# Redesigning a minibinder for a barstar domain, one residue at a time

The target is a barstar (barnase inhibitor) domain-containing protein from Propionibacteriaceae.

Target sequence, possibly one domain of the protein: MTAAFAPGFYTTETDAASVSGDWRLGGWTPKVLQLPEDLGNDARRIVLVELGRALGLGDVASVDGLASALAGTAPQTVLVWARGTEFADQQAGVWKALAEVLEARAKASPAFAVVLAGRDKKSKERDR

Starting minibinder sequence: SKEYRPPTKELRQEYRNLRDYLRRYDEGEENPDPYGFENYGLSPEEWKELAKETEERYPELLQ

Predicted complex (target, then binder):
């Protein structure tokens, strides 16, 4: 593991696919979280389900359940949250609870990291 | 939280090492992997695909 790819909690404008490729070359296993653009009235449940699926944790039904399940992730797993900065802005209440759990996990063993990625390259090109 | 920026210097070095591993593997060297790429759970074919993707993201690595 190089110093450039260390456990932690990160944000970036770099898209999720590029982040995943970079961290994989750095010896990490990326797990990409892709959320529907419209979460409706059910954001907390959907995010927990999709986190469980992305990280291979089985059914995750609560924030406390997520905290417990994260202890079992393999060493050098990086969660790459596609368009994660948008989610953090748009779903601040759900985000606060999740961020606390994810930051705590990123400080614990075995090595774990989170990257809130930016918009995908196709979306950036259209908006130019 | 910290800002992630692609660490181009380190990525260039890892890319060069990956290319050397893949060359040694393709040439049939007995011990092709002094770098430890086989420890990360990817096959040589998967590493070849990652190398191609890396070249597309960072074309300057082909120099």
């Amino acid at each position: 593991m190089t110093a450039a790819f260390a456990p932690g909690f990160y944000t970036t404008e770099t898209d999720a696919a590029s982040v995943s490729g970079d961290w994989r070359l750095g010896g990490w296993t990326p797990k990409v979280l892709q959320l529907p653009e419209d979460l409706g009235n059910d954001a907390r449940r959907i995010v927990l389900v999709e986190l469980g699926r992305a990280l291979g944790l089985g059914d995750v039904a609560s924030v406390d359940g997520l905290a417990s399940a994260l202890a079992g992730t393999a060493p050098q797993t990086v969660l790459v949250w596609a368009r994660g900065t948008e989610f953090a802005d748009q779903q601040a209440g759900v985000w606060k609870a999740l961020a606390e759990v994810l930051e705590a996990r990123a400080k614990a063993s075995p090595a774990f990291a989170v990257v809130l990625a930016g918009r995908d390259k196709k979306s950036k090109e259209r908006d130019r | 939280s910290k800002e992630y920026r692609p660490p181009t210097k380190e990525l260039r070095q890892e890319y060069r090492n990956l290319r050397d591993y893949l060359r040694r593997y393709d040439e049939g060297e007995e011990n092709p992997d002094p770098y430890g790429f086989e420890n990360y759970g990817l096959s040589p074919e998967e590493w070849k695909e990652l190398a191609k993707e890396t070249e597309e993201r960072y074309p300057e690595l082909l120099q």

All structures and binding outcomes described here are computed, not measured.

## Leu50 to Phe

Leu50, in the binder's second helix, rests against target Arg24 and Leu25. How does a larger, aromatic Phe fare there?

Result: The mutant is a far poorer predicted binder than the starting design, which remains the running best. It cannot be placed reliably on the target, perhaps because the ring is too bulky to fit against the target helix.

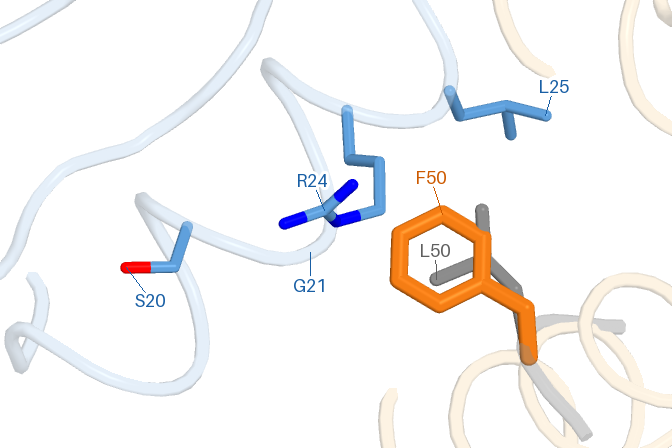
Leu50 to Phe, overlaid on the earlier pose, with the old side chain gray, the new one orange and target Ser20, Gly21, Arg24 and Leu25 blue. Dashes in these pictures mark polar contacts in a single prediction; the discussion ignores those that don't recur across predictions.

## Pro6 to Lys

Binder loop residue Pro6 only grazes target Thr14 and Asp22. What happens with a positively charged Lys in its place?

Result: The predicted loss is large, and the binding mode becomes uncertain. Since proline makes so little contact, its value may lie in stiffening the loop.

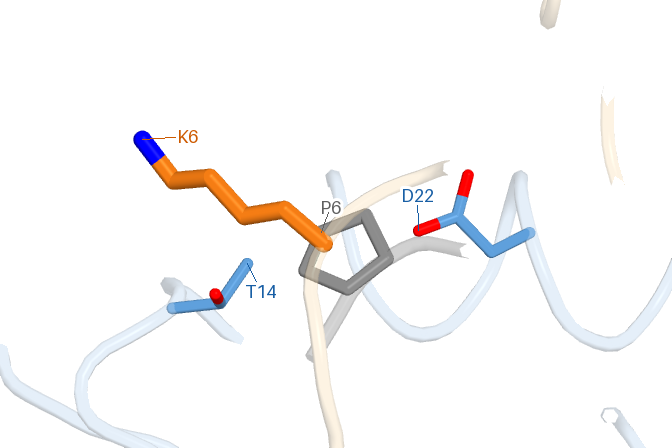
Pro6 to Lys, near target Thr14 and Asp22.

## Tyr4 to Phe

In the same binder loop, Tyr4 nestles among target Phe5, Tyr10, Thr12, Val19, Asp22 and Trp23. Its backbone hydrogen-bonds to target Thr11 and Thr12, and its side chain to Asp22. What follows a change to Phe, which removes only the hydroxyl?

Result: The change is predicted to be very damaging and leaves no dependable model of the complex. The hydroxyl's bond to target Asp22 probably helps anchor the loop.

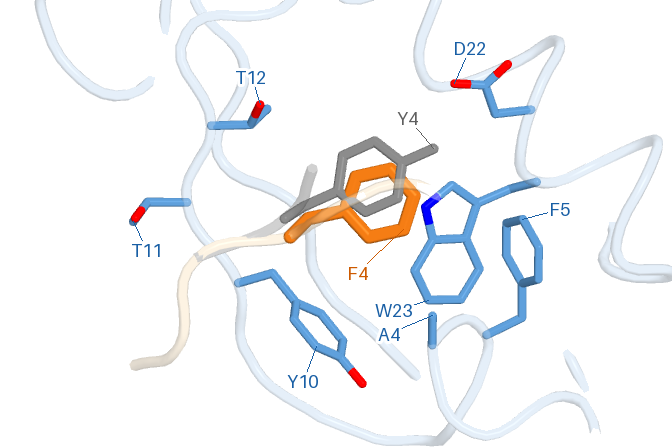
Tyr4 to Phe, among target residues including Tyr10, Thr12, Asp22 and Trp23.

## Pro7 to Gln

Binder Pro7, also in this loop, lies against target Ala4 and Phe5. Does a flexible, polar Gln suit the spot?

Result: The mutant underperforms severely in silico, with no clear position on the target. Proline likely supplies both a nonpolar surface and a constrained backbone.

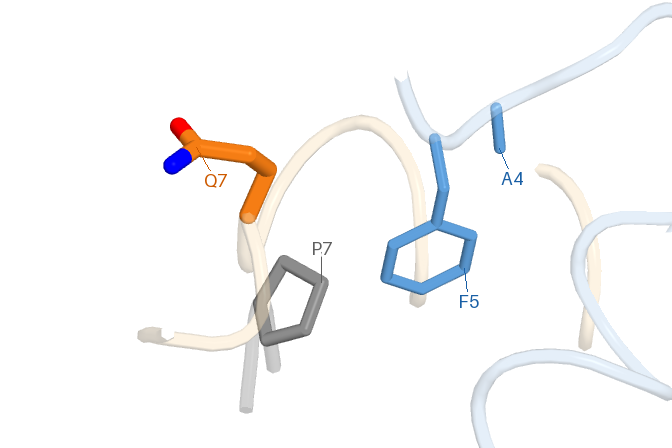
Pro7 to Gln, beside target Ala4 and Phe5.

## Tyr15 to Leu

Tyr15, in the binder's first helix, makes only glancing contact with target Leu25. What does a smaller, aliphatic Leu do?

Result: This is a predicted gain, and Leu15 enters the running best. Its contact with target Leu25 is also faint, so the contacts do not explain the improvement.

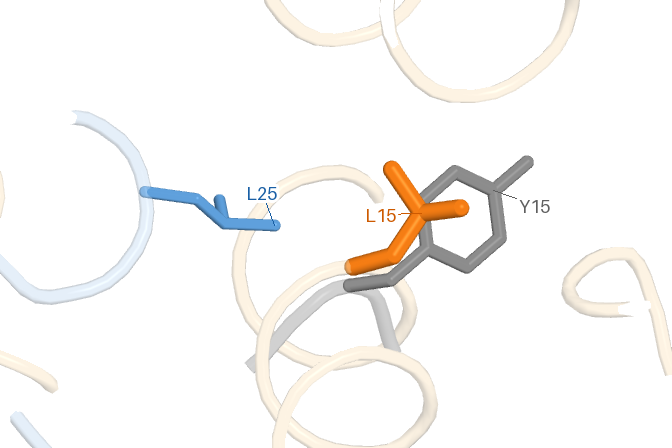
Tyr15 to Leu, near target Leu25.

## Tyr4 to Glu

In the running best, binder Tyr4 touches target Tyr10, Thr12, Val19, Asp22 and Trp23 and retains its hydrogen bonds. How does an acidic Glu compare?

Result: The mutant is a much poorer predicted binder. It adopts a different pose, with Glu4 merely brushing target Ala3, Ala4 and Phe5. Like Phe, a charged Glu side chain cannot donate a hydrogen bond to target Asp22, and it may also repel that residue.

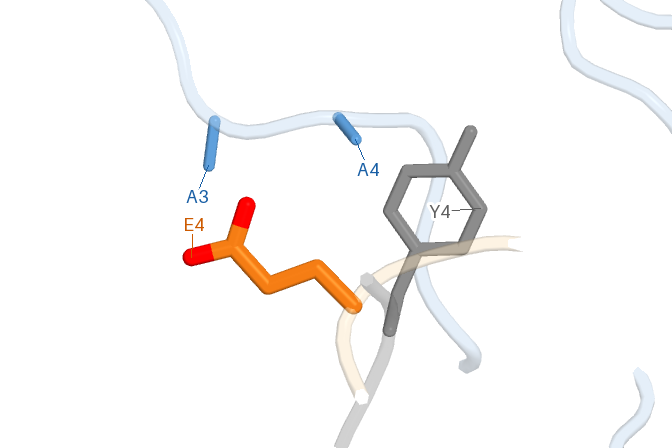
Tyr4 to Glu, with the old binder overlaid on the new pose near target Ala3 and Ala4.

## Glu14 to Phe

Glu14, in the binder's first helix, leans on target Leu25. What comes of offering that nonpolar neighbor a Phe?

Result: A large predicted loss follows, and the complex is no longer modelled with confidence. The rigid ring may be the wrong size or shape for this space.

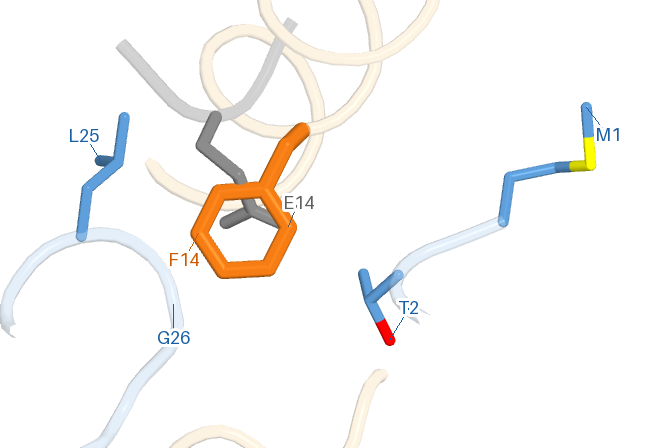
Glu14 to Phe, with target Met1, Thr2, Leu25 and Gly26.

## Glu3 to Asp

Binder loop residue Glu3 skims target Tyr10 and Thr11. Does shortening it to Asp matter?

Result: The change is predicted to be tolerated, with no clear difference, and is not kept. Asp3 lightly touches the same residues and target Thr12. Both acids probably contribute little to the interface.

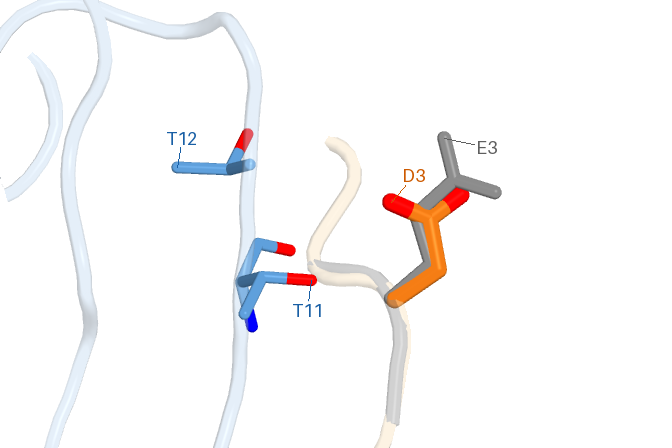
Glu3 to Asp, near target Thr11 and Thr12.

## Arg57 to Lys

Arg57, in the binder's second helix, contacts target Ser18 in the running best. What is the effect of Lys, which is shorter but also positive?

Result: In silico, the mutant underperforms by a wide margin and has no reliable placement. Charge alone seems insufficient. Arginine's reach may matter, as it forms a salt bridge with target Asp22 in the starting model, though not in the running best.

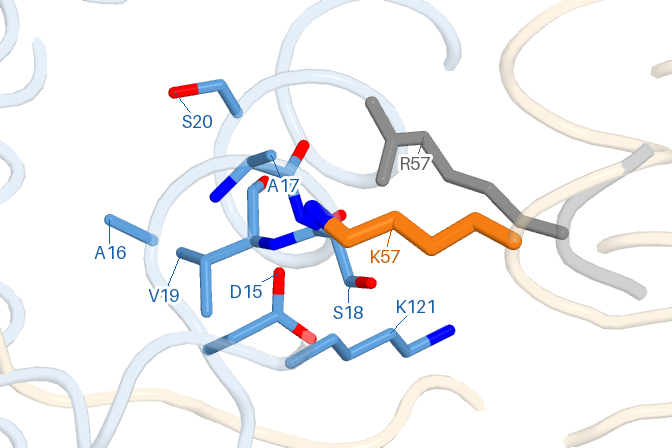
Arg57 to Lys, overlaid on the earlier pose near target residues including Asp15, Ser18 and Val19.

## Tyr58 to Asn

Just past the binder's second helix, Tyr58 sits against target Asp22 and hydrogen-bonds to it. How does the smaller, polar Asn perform?

Result: The mutant is a poorer predicted binder. Asn58 loses the hydrogen bond and scarcely meets target Asp22, probably because it is too short.

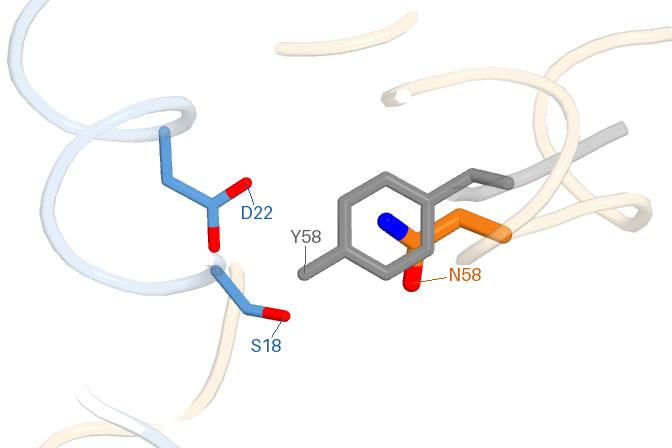
Tyr58 to Asn, near target Ser18 and Asp22.

## Arg57 to Gln

Binder Arg57 still lies against target Ser18. What if it becomes Gln, which is polar but uncharged?

Result: The change is predicted to be highly damaging, and the pose is again unresolved. Together with the Lys mutant, this suggests that the site depends on arginine's length or its broad, charged guanidinium group.

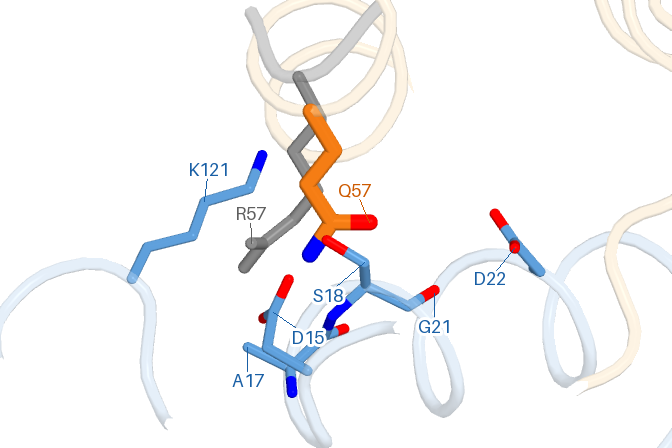
Arg57 to Gln, overlaid on the earlier pose near target residues including Ser18, Gly21 and Asp22.

## Leu42 to Tyr

Leu42, in the loop before the binder's second helix, touches target Arg24. What does Tyr bring with its ring and hydroxyl?

Result: It brings a predicted loss, even though Tyr42 keeps the contact and adds a hydrogen bond to target Arg24. That bond may not repay the cost of accommodating a larger side chain.

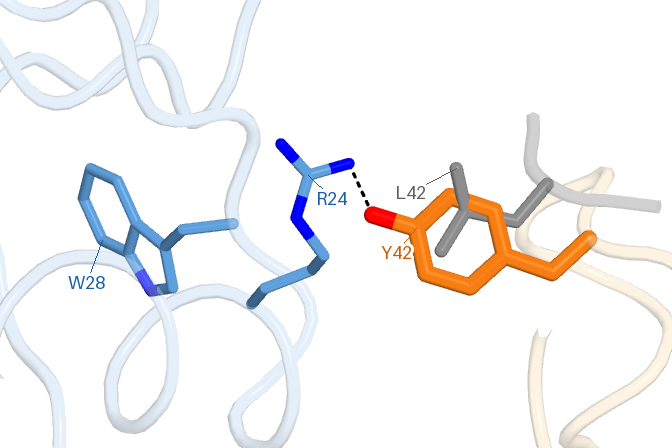
Leu42 to Tyr, beside target Arg24 and Trp28.

## Glu14 to Ile

Binder Glu14 remains next to target Leu25. How does the branched, nonpolar Ile fare here?

Result: The mutant outperforms the running best in silico, so Ile14 is carried forward with Leu15. It too rests on target Leu25. A compact hydrocarbon plausibly matches leucine better than a charged Glu does, without the bulk of Phe.

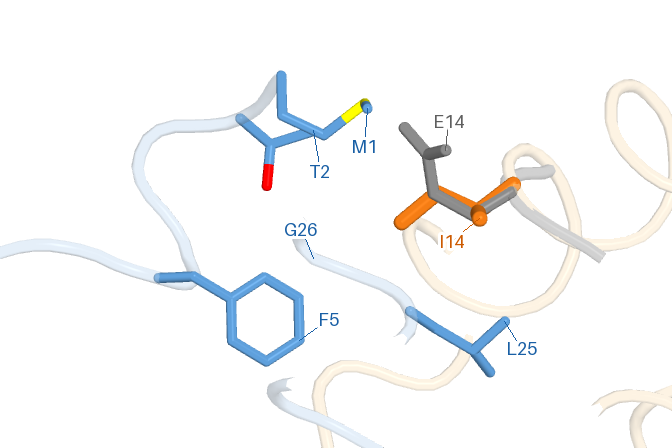
Glu14 to Ile, with target Met1, Thr2, Phe5, Leu25 and Gly26.

## Leu11 to Phe

Leu11, in the binder's first helix, sits among target Phe5, Asp22 and Leu25. What happens when it becomes Phe?

Result: The change is predicted to be damaging. Phe11 keeps those neighbors and adds target Ala4. Binder Lys2 and Tyr35 gain hydrogen bonds to the backbones of target Pro7 and Met1, respectively, and binder Ile14 reaches target Thr2. However, the backbone of binder Tyr4 loses its bonds to target Thr11 and Thr12, and binder Pro7 leaves target Ala4. The ring seems to displace the anchoring loop, at a cost the new contacts do not cover.

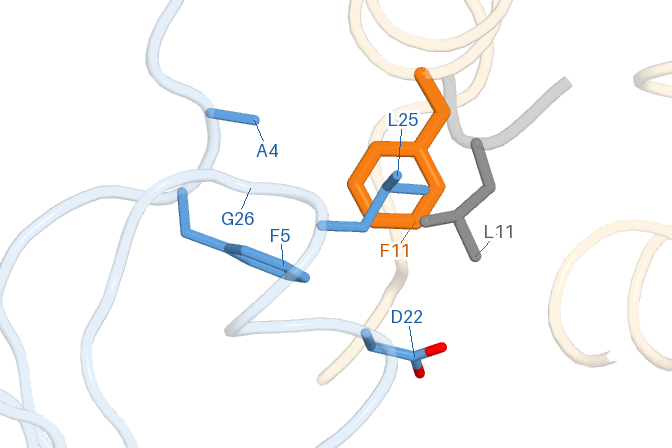
Leu11 to Phe, among target Ala4, Phe5, Asp22, Leu25 and Gly26.

## Trp47 to Tyr

Trp47, in the binder's second helix, meets target Leu25. Does the smaller ring of Tyr make a difference?

Result: The mutant performs about the same in silico, and Trp47 stays. Tyr47 has no consistent contact with the target, which suggests that this position contributes little.

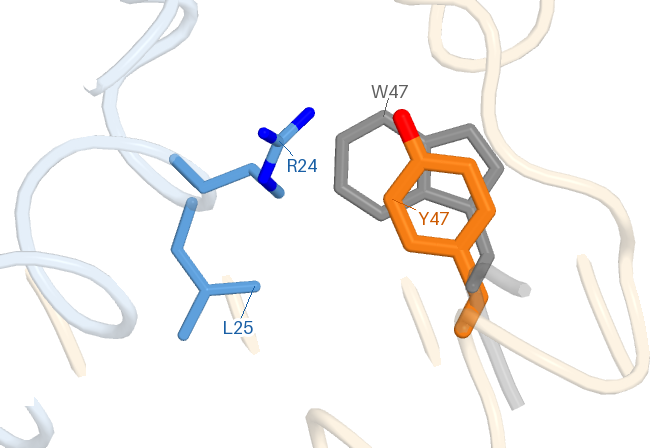
Trp47 to Tyr, near target Arg24 and Leu25.

## Glu30 to Lys

Binder loop residue Glu30 makes no lasting contact with the target. What does reversing its charge with Lys do?

Result: The reversal is predicted to be roughly neutral and is not adopted. Lys30 also stays clear of the target, probably too far away for its charge to matter.

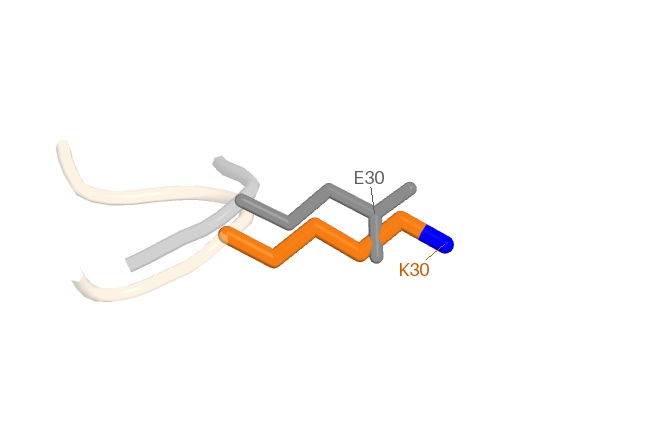
Glu30 to Lys, with no target residue close enough to be drawn.

## Leu50 to Tyr

Binder Leu50 now fits against target Gly21, Arg24 and Leu25. How does Tyr, an aromatic with a polar tip, compare?

Result: The predicted loss is large, with no trustworthy binding pose. Tyr and Phe fare alike, supporting the idea that this space is too tight for a ring.

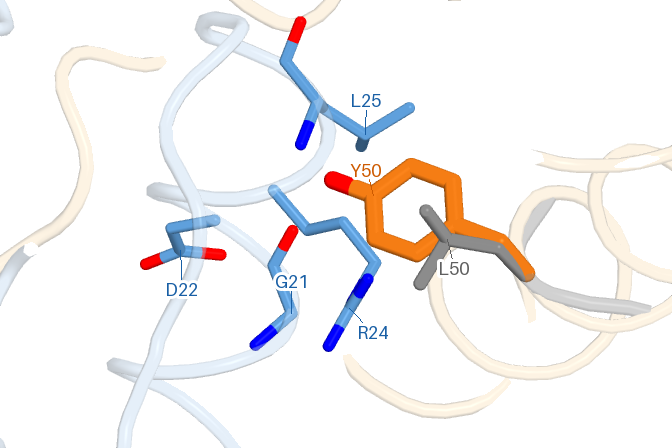
Leu50 to Tyr, overlaid on the earlier pose with target Gly21, Asp22, Arg24 and Leu25.

## Leu11 to Met

Binder Leu11 still touches target Phe5, Asp22 and Leu25. What follows a change to the unbranched Met?

Result: The mutant is a better predicted binder, and Met11 joins Ile14 and Leu15 in the running best. Met11 keeps the same partners. Binder Ile14 gains contact with target Thr2 and binder Arg57 with target Gly21, while binder Thr54 parts from target Leu25. Flexible Met may adapt to this space better than Leu or the rigid Phe.

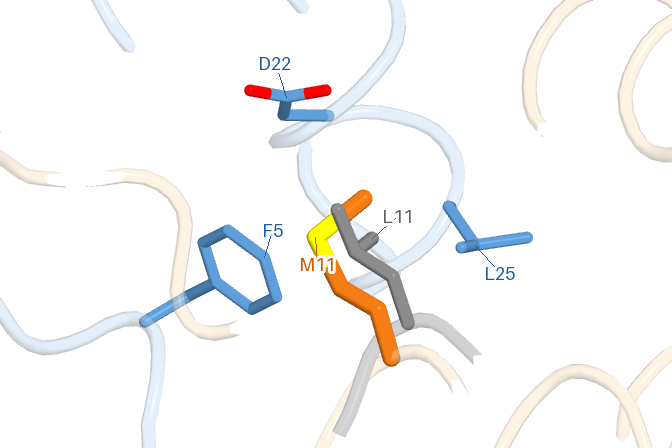
Leu11 to Met, among target Phe5, Asp22 and Leu25.

## Ser1 to Trp

Ser1, at the binder's N-terminus, lies against Phe9 in a target strand. What is the effect of a much larger Trp?

Result: The mutant greatly underperforms in silico and is dropped. Trp1 touches target Phe9 and Trp95 and hydrogen-bonds to target Glu103. Meanwhile, binder Ile14 loses target Thr2, and binder Phe37 and Tyr40 lose target Met1. The local additions may come at the expense of holding the target's N-terminus.

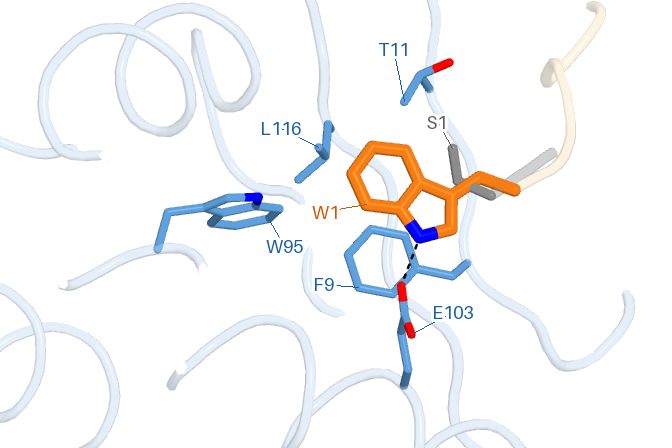
Ser1 to Trp, with target Phe9, Thr11, Trp95, Glu103 and Leu116.

## The final design

The overall best design combines Leu11 to Met, Glu14 to Ile and Tyr15 to Leu, all in the first helix. It is a far better predicted binder than the starting design, and its interface is modelled with confidence.

Final sequence: SKEYRPPTKEMRQILRNLRDYLRRYDEGEENPDPYGFENYGLSPEEWKELAKETEERYPELLQ

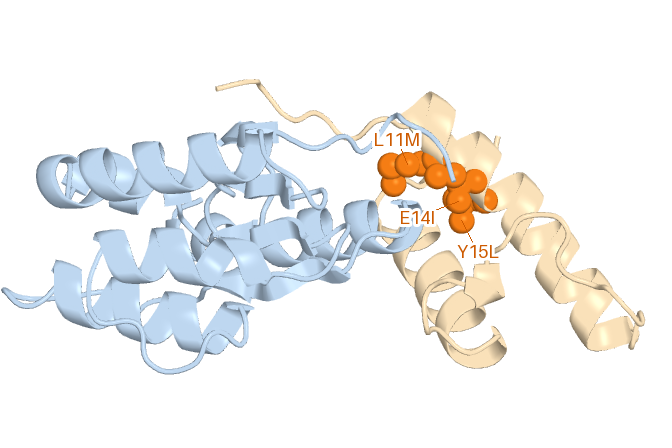
The final complex, with the target pale blue, the binder pale orange and the side chains that differ from the start as orange spheres.

## What this target wants from a binder

The predictions favor a binder that pairs with the target's strand and covers the helix running from Ser18 to Gly26. The backbones of binder Lys2 and Tyr4 make the strand pairing, and the prolines at binder positions 6 and 7 probably hold that loop in shape.

Target Asp22 is the polar center of the modelled interface. In the final design, it accepts hydrogen bonds from binder Tyr4 and Tyr58 and forms a salt bridge with binder Arg57. The predictions favor keeping all three, even over close relatives such as Phe at position 4 or Lys at 57.

Around target Leu25, they favor nonpolar side chains without rings: Met at binder position 11, Ile at 14 and Leu at 15 and 50. Leu is also preferred to Tyr at binder position 42, beside target Arg24. Binder positions 3, 30 and 47 tolerate the one change tried at each.

The predictions argue against Phe at binder positions 11 and 14, Phe or Tyr at 50, and Trp at 1. Extra contacts from a bulky residue do not ensure a predicted gain, especially when established contacts are lost elsewhere.